Engineer: The target is DNA topoisomerase IV from Cytophagales, possibly a single domain: MLYLLSLILIGYTSFSTNTCQSIKSGTFKTVSHIEGAAPITTIIERVGDIQYERSEQLGAAYKFKVEWINDCTYTLTWLETIKDENNFGYPEEMVLTIEVLEVNADYYIQSASSNLFDDKIEGRVEIIK

The starting minibinder is: MDKEKIKKKLKDKNPPVQDLVLAVVEQVDDKDSDVDDDEVVDYVLYLLEPNPDFALALAKLEKKFGVKVS

Analyst: All structures here, and all verdicts on whether an edit helps or hurts binding, are computed rather than measured.

Engineer: The first mutant has L56I, K60Y and S70E. Binder L56 and K60, in helix 4, touch target I121 and F117 respectively; terminal S70 hydrogen-bonds to target H33's backbone.

Analyst: It is predicted to boost binding and becomes the parent sequence. I56 meets target L96 and A112, while Y60 lies against F117, D119 and I121, bonding to D119's backbone. E70 keeps the backbone pairing and adds a bond to H33. Fuller hydrophobic coverage may help, though no edit is isolated.

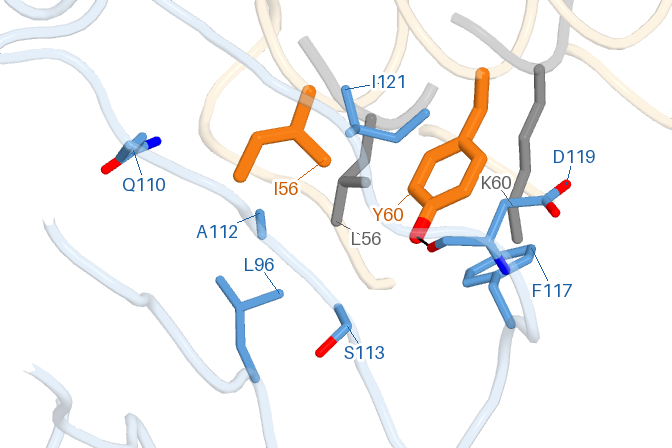
K60Y and L56I near target L96, A112, F117, D119 and I121, with old side chains gray, new ones orange and target residues blue. Each close-up shows one of several predicted models, with close polar atoms joined by dashes; the text follows the consensus of the predictions, so the two can differ.

Engineer: What about E49R with L58F? E49 in helix 3 rests on target F88, and L58 in helix 4 on target S32 and I34.

Analyst: The modelled interaction gets much stronger, so both join the parent sequence. R49 reaches target P91 and bonds to G89's backbone, as an arginine donor can. F58's larger ring adds target I40. Either could be responsible.

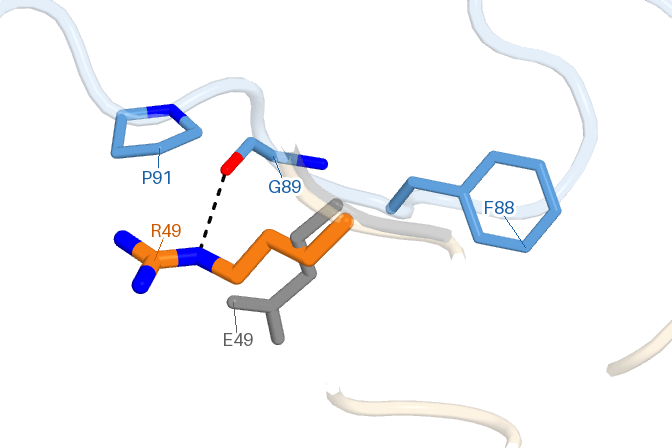
E49R beside target F88, G89 and P91.

Engineer: And L20F, R49E and Y60Q? L20 in helix 2 touches target I34, R49 holds G89 and P91, and Y60 covers F117 and I121.

Analyst: That falls far behind in the prediction. F20 adds target I40, but E49 retreats to F88 and Q60 keeps only F117. Losing both backbone bonds plausibly contributes.

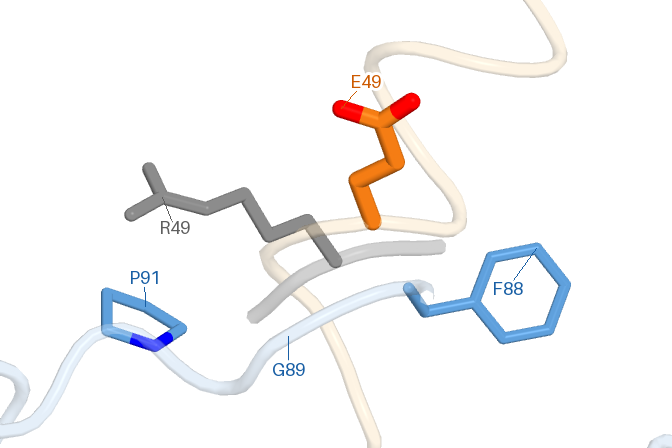
R49E near target F88, G89 and P91.

Engineer: Take L48P alone. This helix 3 leucine leans on target F88.

Analyst: It is predicted to destabilize the complex greatly. P48 still touches F88, but binder N14 loses its bonds to target Q57 and N86. Proline may distort the helix.

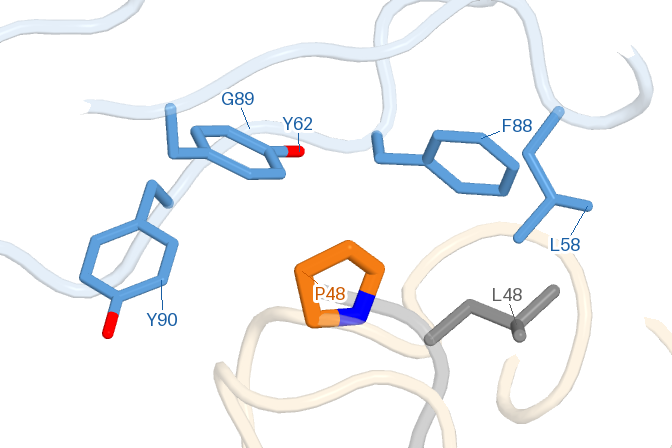
L48P near target L58, Y62 and F88.

Engineer: Next, R49T, D53H and F58N. R49 contacts target G89 and P91, loop residue D53 bonds to T30 and E53, and F58 covers S32, I34 and I40.

Analyst: This mutant is far less likely to bind, by the model. T49 touches only target F88, H53 bonds to E53 but not T30, and N58 bonds to S32 but loses I40. Polar asparagine probably suits those isoleucines poorly.

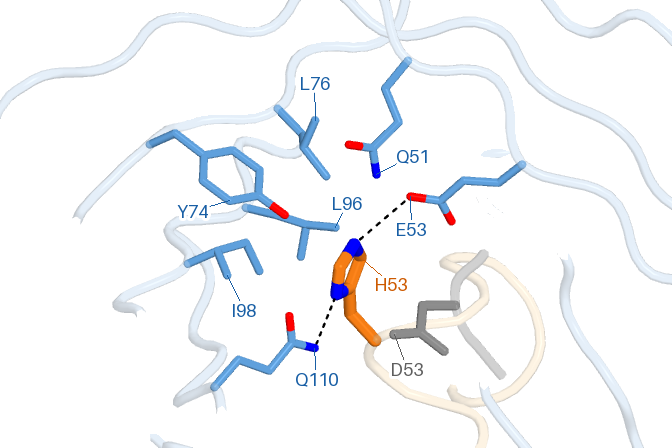
D53H near target Q51, E53 and L96.

Engineer: How does A55Q fare? The alanine, in helix 4, sits against target T30.

Analyst: It is predicted to diminish binding. Q55 adds target G123 and a bond to R124's backbone, yet binder D19 leaves target A37. The larger side chain may nudge the binder out of place.

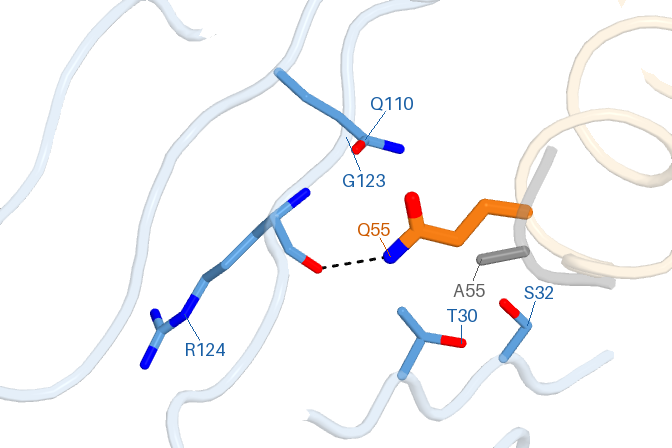
A55Q near target T30, G123 and R124.

Engineer: Consider K13M, Q27L and L61Y. Loop residue K13 bonds to target N86's backbone; Q27 and L61 only graze I34, with Q27 also near E35.

Analyst: The modelled interaction weakens sharply, and the binder shifts. M13 touches target N86 but cannot supply lysine's bond, L27 still only grazes I34, and Y61 finds no lasting partner. Binder N14 also loses its bonds to Q57 and N86, suggesting a loosened anchor.

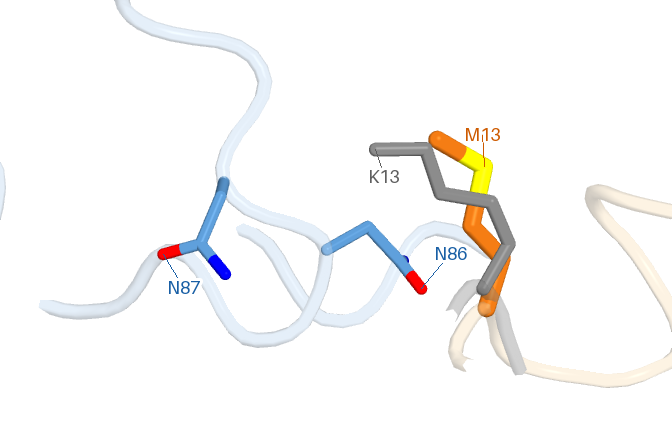
K13M beside target N86 and N87.

Engineer: What of Q27L with Y46E? Q27 skims target I34 and E35, while Y46 in helix 3 rests on target F117.

Analyst: The pair is predicted to diminish binding substantially. L27 settles on I34, but E46 has no stable contact. A carboxylate is probably a poor substitute for a ring beside phenylalanine.

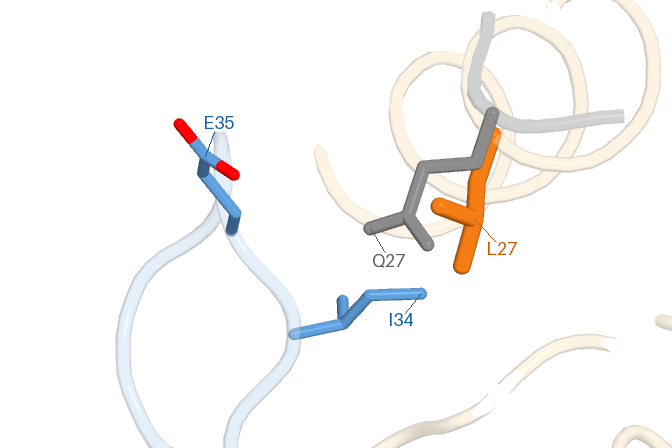
Q27L beside target I34 and E35.

Engineer: And L48Y, replacing the leucine against target F88?

Analyst: It comes out far behind in the prediction. Y48 keeps F88 and adds target L58, but binder P52 loses target Y62. With the proline result, this suggests the site needs leucine's particular shape.

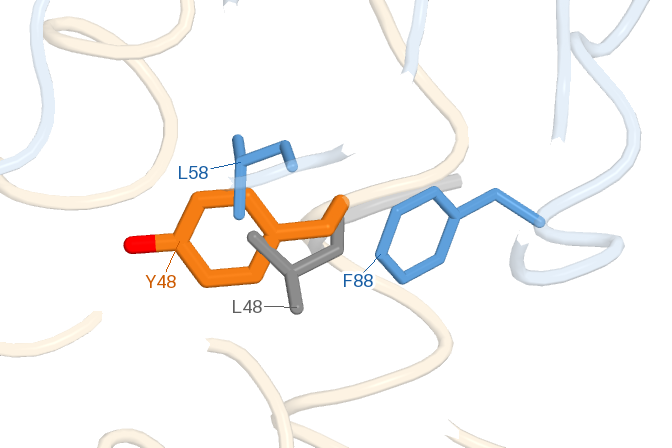
L48Y beside target L58 and F88.

Engineer: Now R49Q, P50L and I56M. R49 holds target G89 and P91, loop residue P50 touches P91, M94 and F117, and I56 meets L96 and A112.

Analyst: The modelled interaction gets weaker. Q49 keeps the G89 bond but trades P91 for F88, L50 loses M94, and M56 adds target S113. Binder D53 loses its T30 bond and lies near the like-charged target E53, which may contribute.

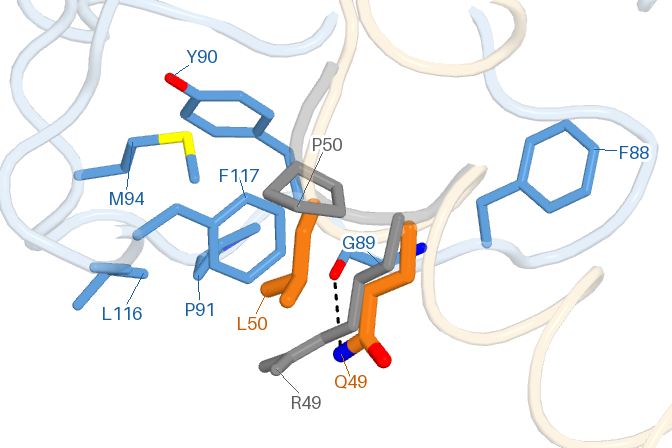
P50L and R49Q near target F88, G89, P91, M94 and F117.

Engineer: How about L20M and Y46I, whose original side chains touch target I34 and F117 respectively?

Analyst: Binding is much less likely, by the model. M20 keeps I34, but I46 loses F117. Since glutamate loses it too, that contact seems to need tyrosine's reach or ring, though neither edit at 46 appears alone.

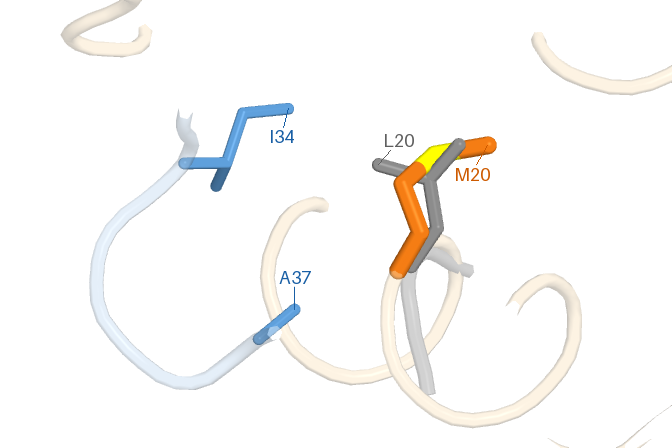
L20M beside target I34 and A37.

Engineer: Take L48M, R49L and F54Y. L48 touches target F88, and R49 touches G89 and P91. F54 in helix 4 nestles among I40, S55, L58, A60 and F88, its backbone bonded to T42.

Analyst: Together they are predicted to destabilize the complex severely. M48 has no persistent contact, L49 moves to target L58 and F88, and Y54 touches L58 and bonds to Y62. The region rearranges, so blame cannot be assigned singly.

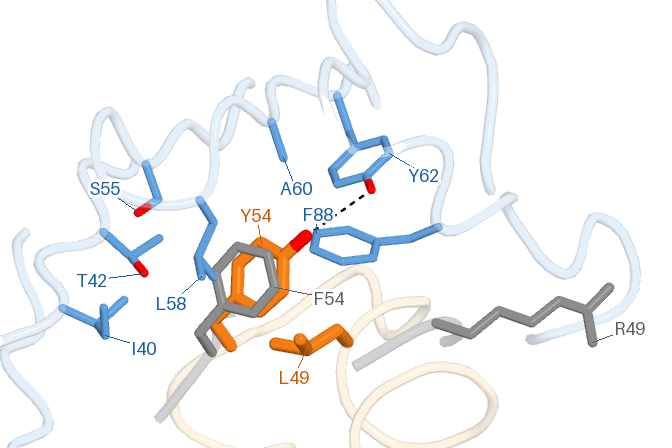
F54Y and R49L near target I40, L58, Y62 and F88.

Engineer: What about D53G, F58P and E70S? D53 bonds to target T30 and E53, F58 covers S32, I34 and I40, and E70 bonds to H33.

Analyst: They come out behind in the prediction. G53 loses its bonds, P58 loses I40, and S70 keeps only the backbone pairing. Each gives something up, and proline may also strain helix 4.

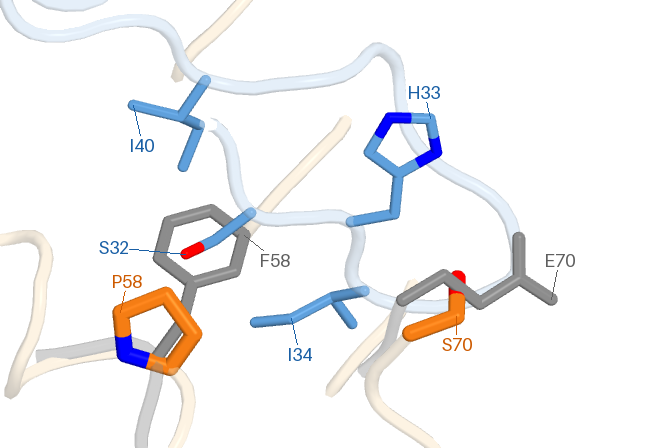
F58P and E70S near target S32, H33, I34 and I40.

Engineer: And L20F with E70A? L20 contacts target I34, and E70 holds target H33.

Analyst: The modelled interaction gets far weaker. A70 retains only the backbone pairing. F20 adds target I40, but binder V17 and D19 lose target N86 and A37, as in the earlier L20F mutant. The ring may displace helix 2.

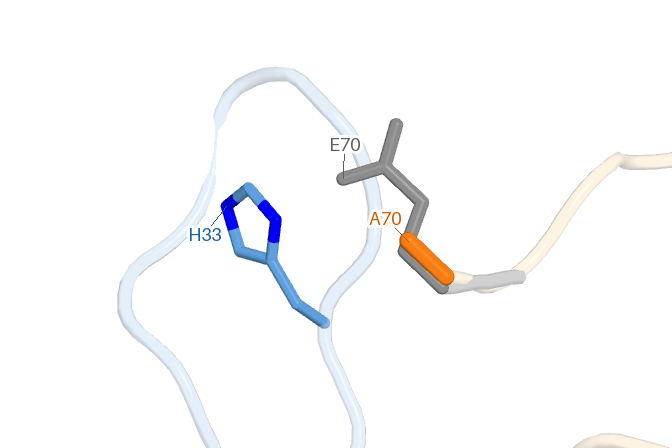
E70A beside target H33.

Engineer: Next, V17G and D53P. V17 in helix 2 touches target N86 and F88; D53 bonds to T30 and E53.

Analyst: This is far less likely to bind, by the model, and no reliable placement emerges, so contacts cannot explain it. Glycine might loosen the helix, and proline lacks both aspartate's carboxylate and a backbone NH.

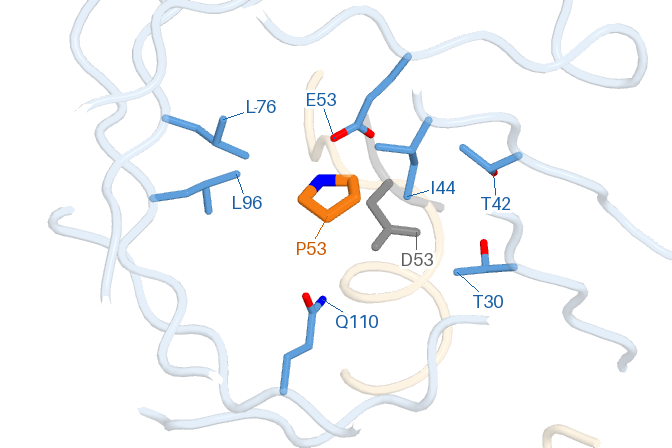
D53P near target T30, T42 and E53.

Engineer: How do K8E and A55I fare? K8 in helix 1 has no regular partner, and A55 touches target T30.

Analyst: They are predicted to diminish binding. E8 stays off the interface. I55 adds target G123, but binder D19 again leaves target A37. As with glutamine, bulk at 55 may be the problem.

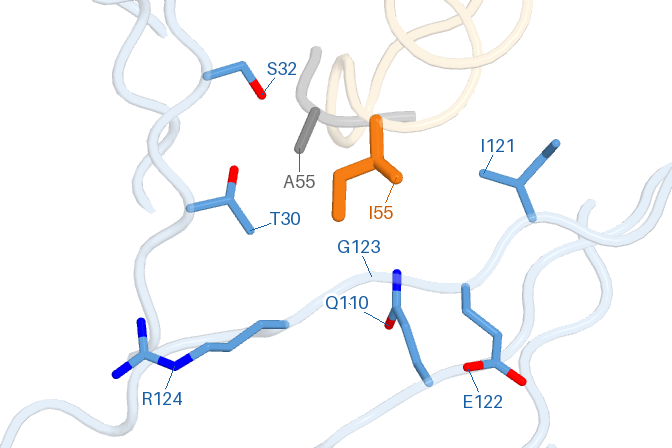
A55I near target T30 and G123.

Engineer: And F54Y alone, at the ring among target I40, S55, L58, A60 and F88?

Analyst: It comes out ahead in the prediction and is kept. Y54 retains those contacts except F88, plus its backbone bond to target T42. Binder R49 gains a bond to F88's backbone, and binder P52 one to T42. The hydroxyl shows no bond, so the benefit may be indirect. The earlier F54Y mutant probably suffered from its edits at 48 and 49.

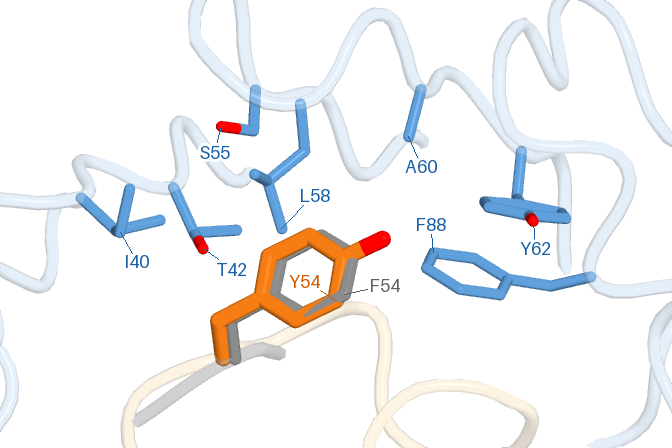
F54Y among target I40, T42, S55, L58 and A60.

Engineer: Which design is best overall?

Analyst: That one, far ahead of the start in the prediction, carrying E49R, F54Y, L56I, L58F, K60Y and S70E: MDKEKIKKKLKDKNPPVQDLVLAVVEQVDDKDSDVDDDEVVDYVLYLLRPNPDYAIAFAYLEKKFGVKVE

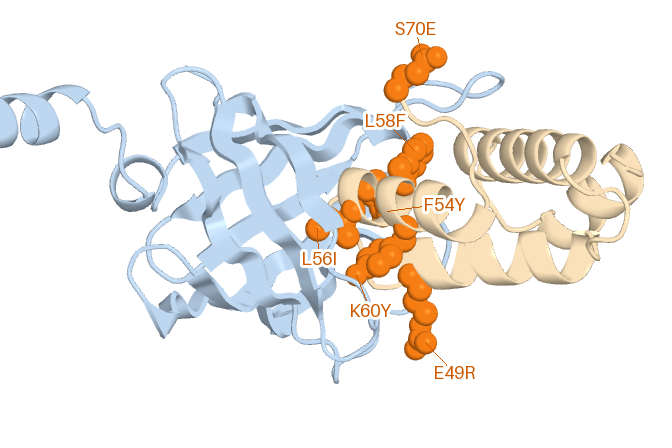
The final complex, target pale blue and binder pale orange, with side chains that differ from the start as orange spheres.

Engineer: What does this target want from a binder?

Analyst: The predictions favor binder aromatics on its hydrophobic patches: Y54 against target I40 and L58, F58 against I34 and I40, and Y46 and Y60 against F117. They favor aliphatic L20 at target I34, L48 at F88 and I56 at L96, with P50 at P91 and a small A55 at T30.

The favored hydrogen bonds run from binder K13 and N14 to target N86, R49 to the F88 and G89 backbone, D53 to T30, and E70 to H33. Many of these preferences rest on combined edits. The predictions argue against bulk at 20 or 55, replacing L48, putting proline into the helices, and giving up the rings at 46, 58 or 60.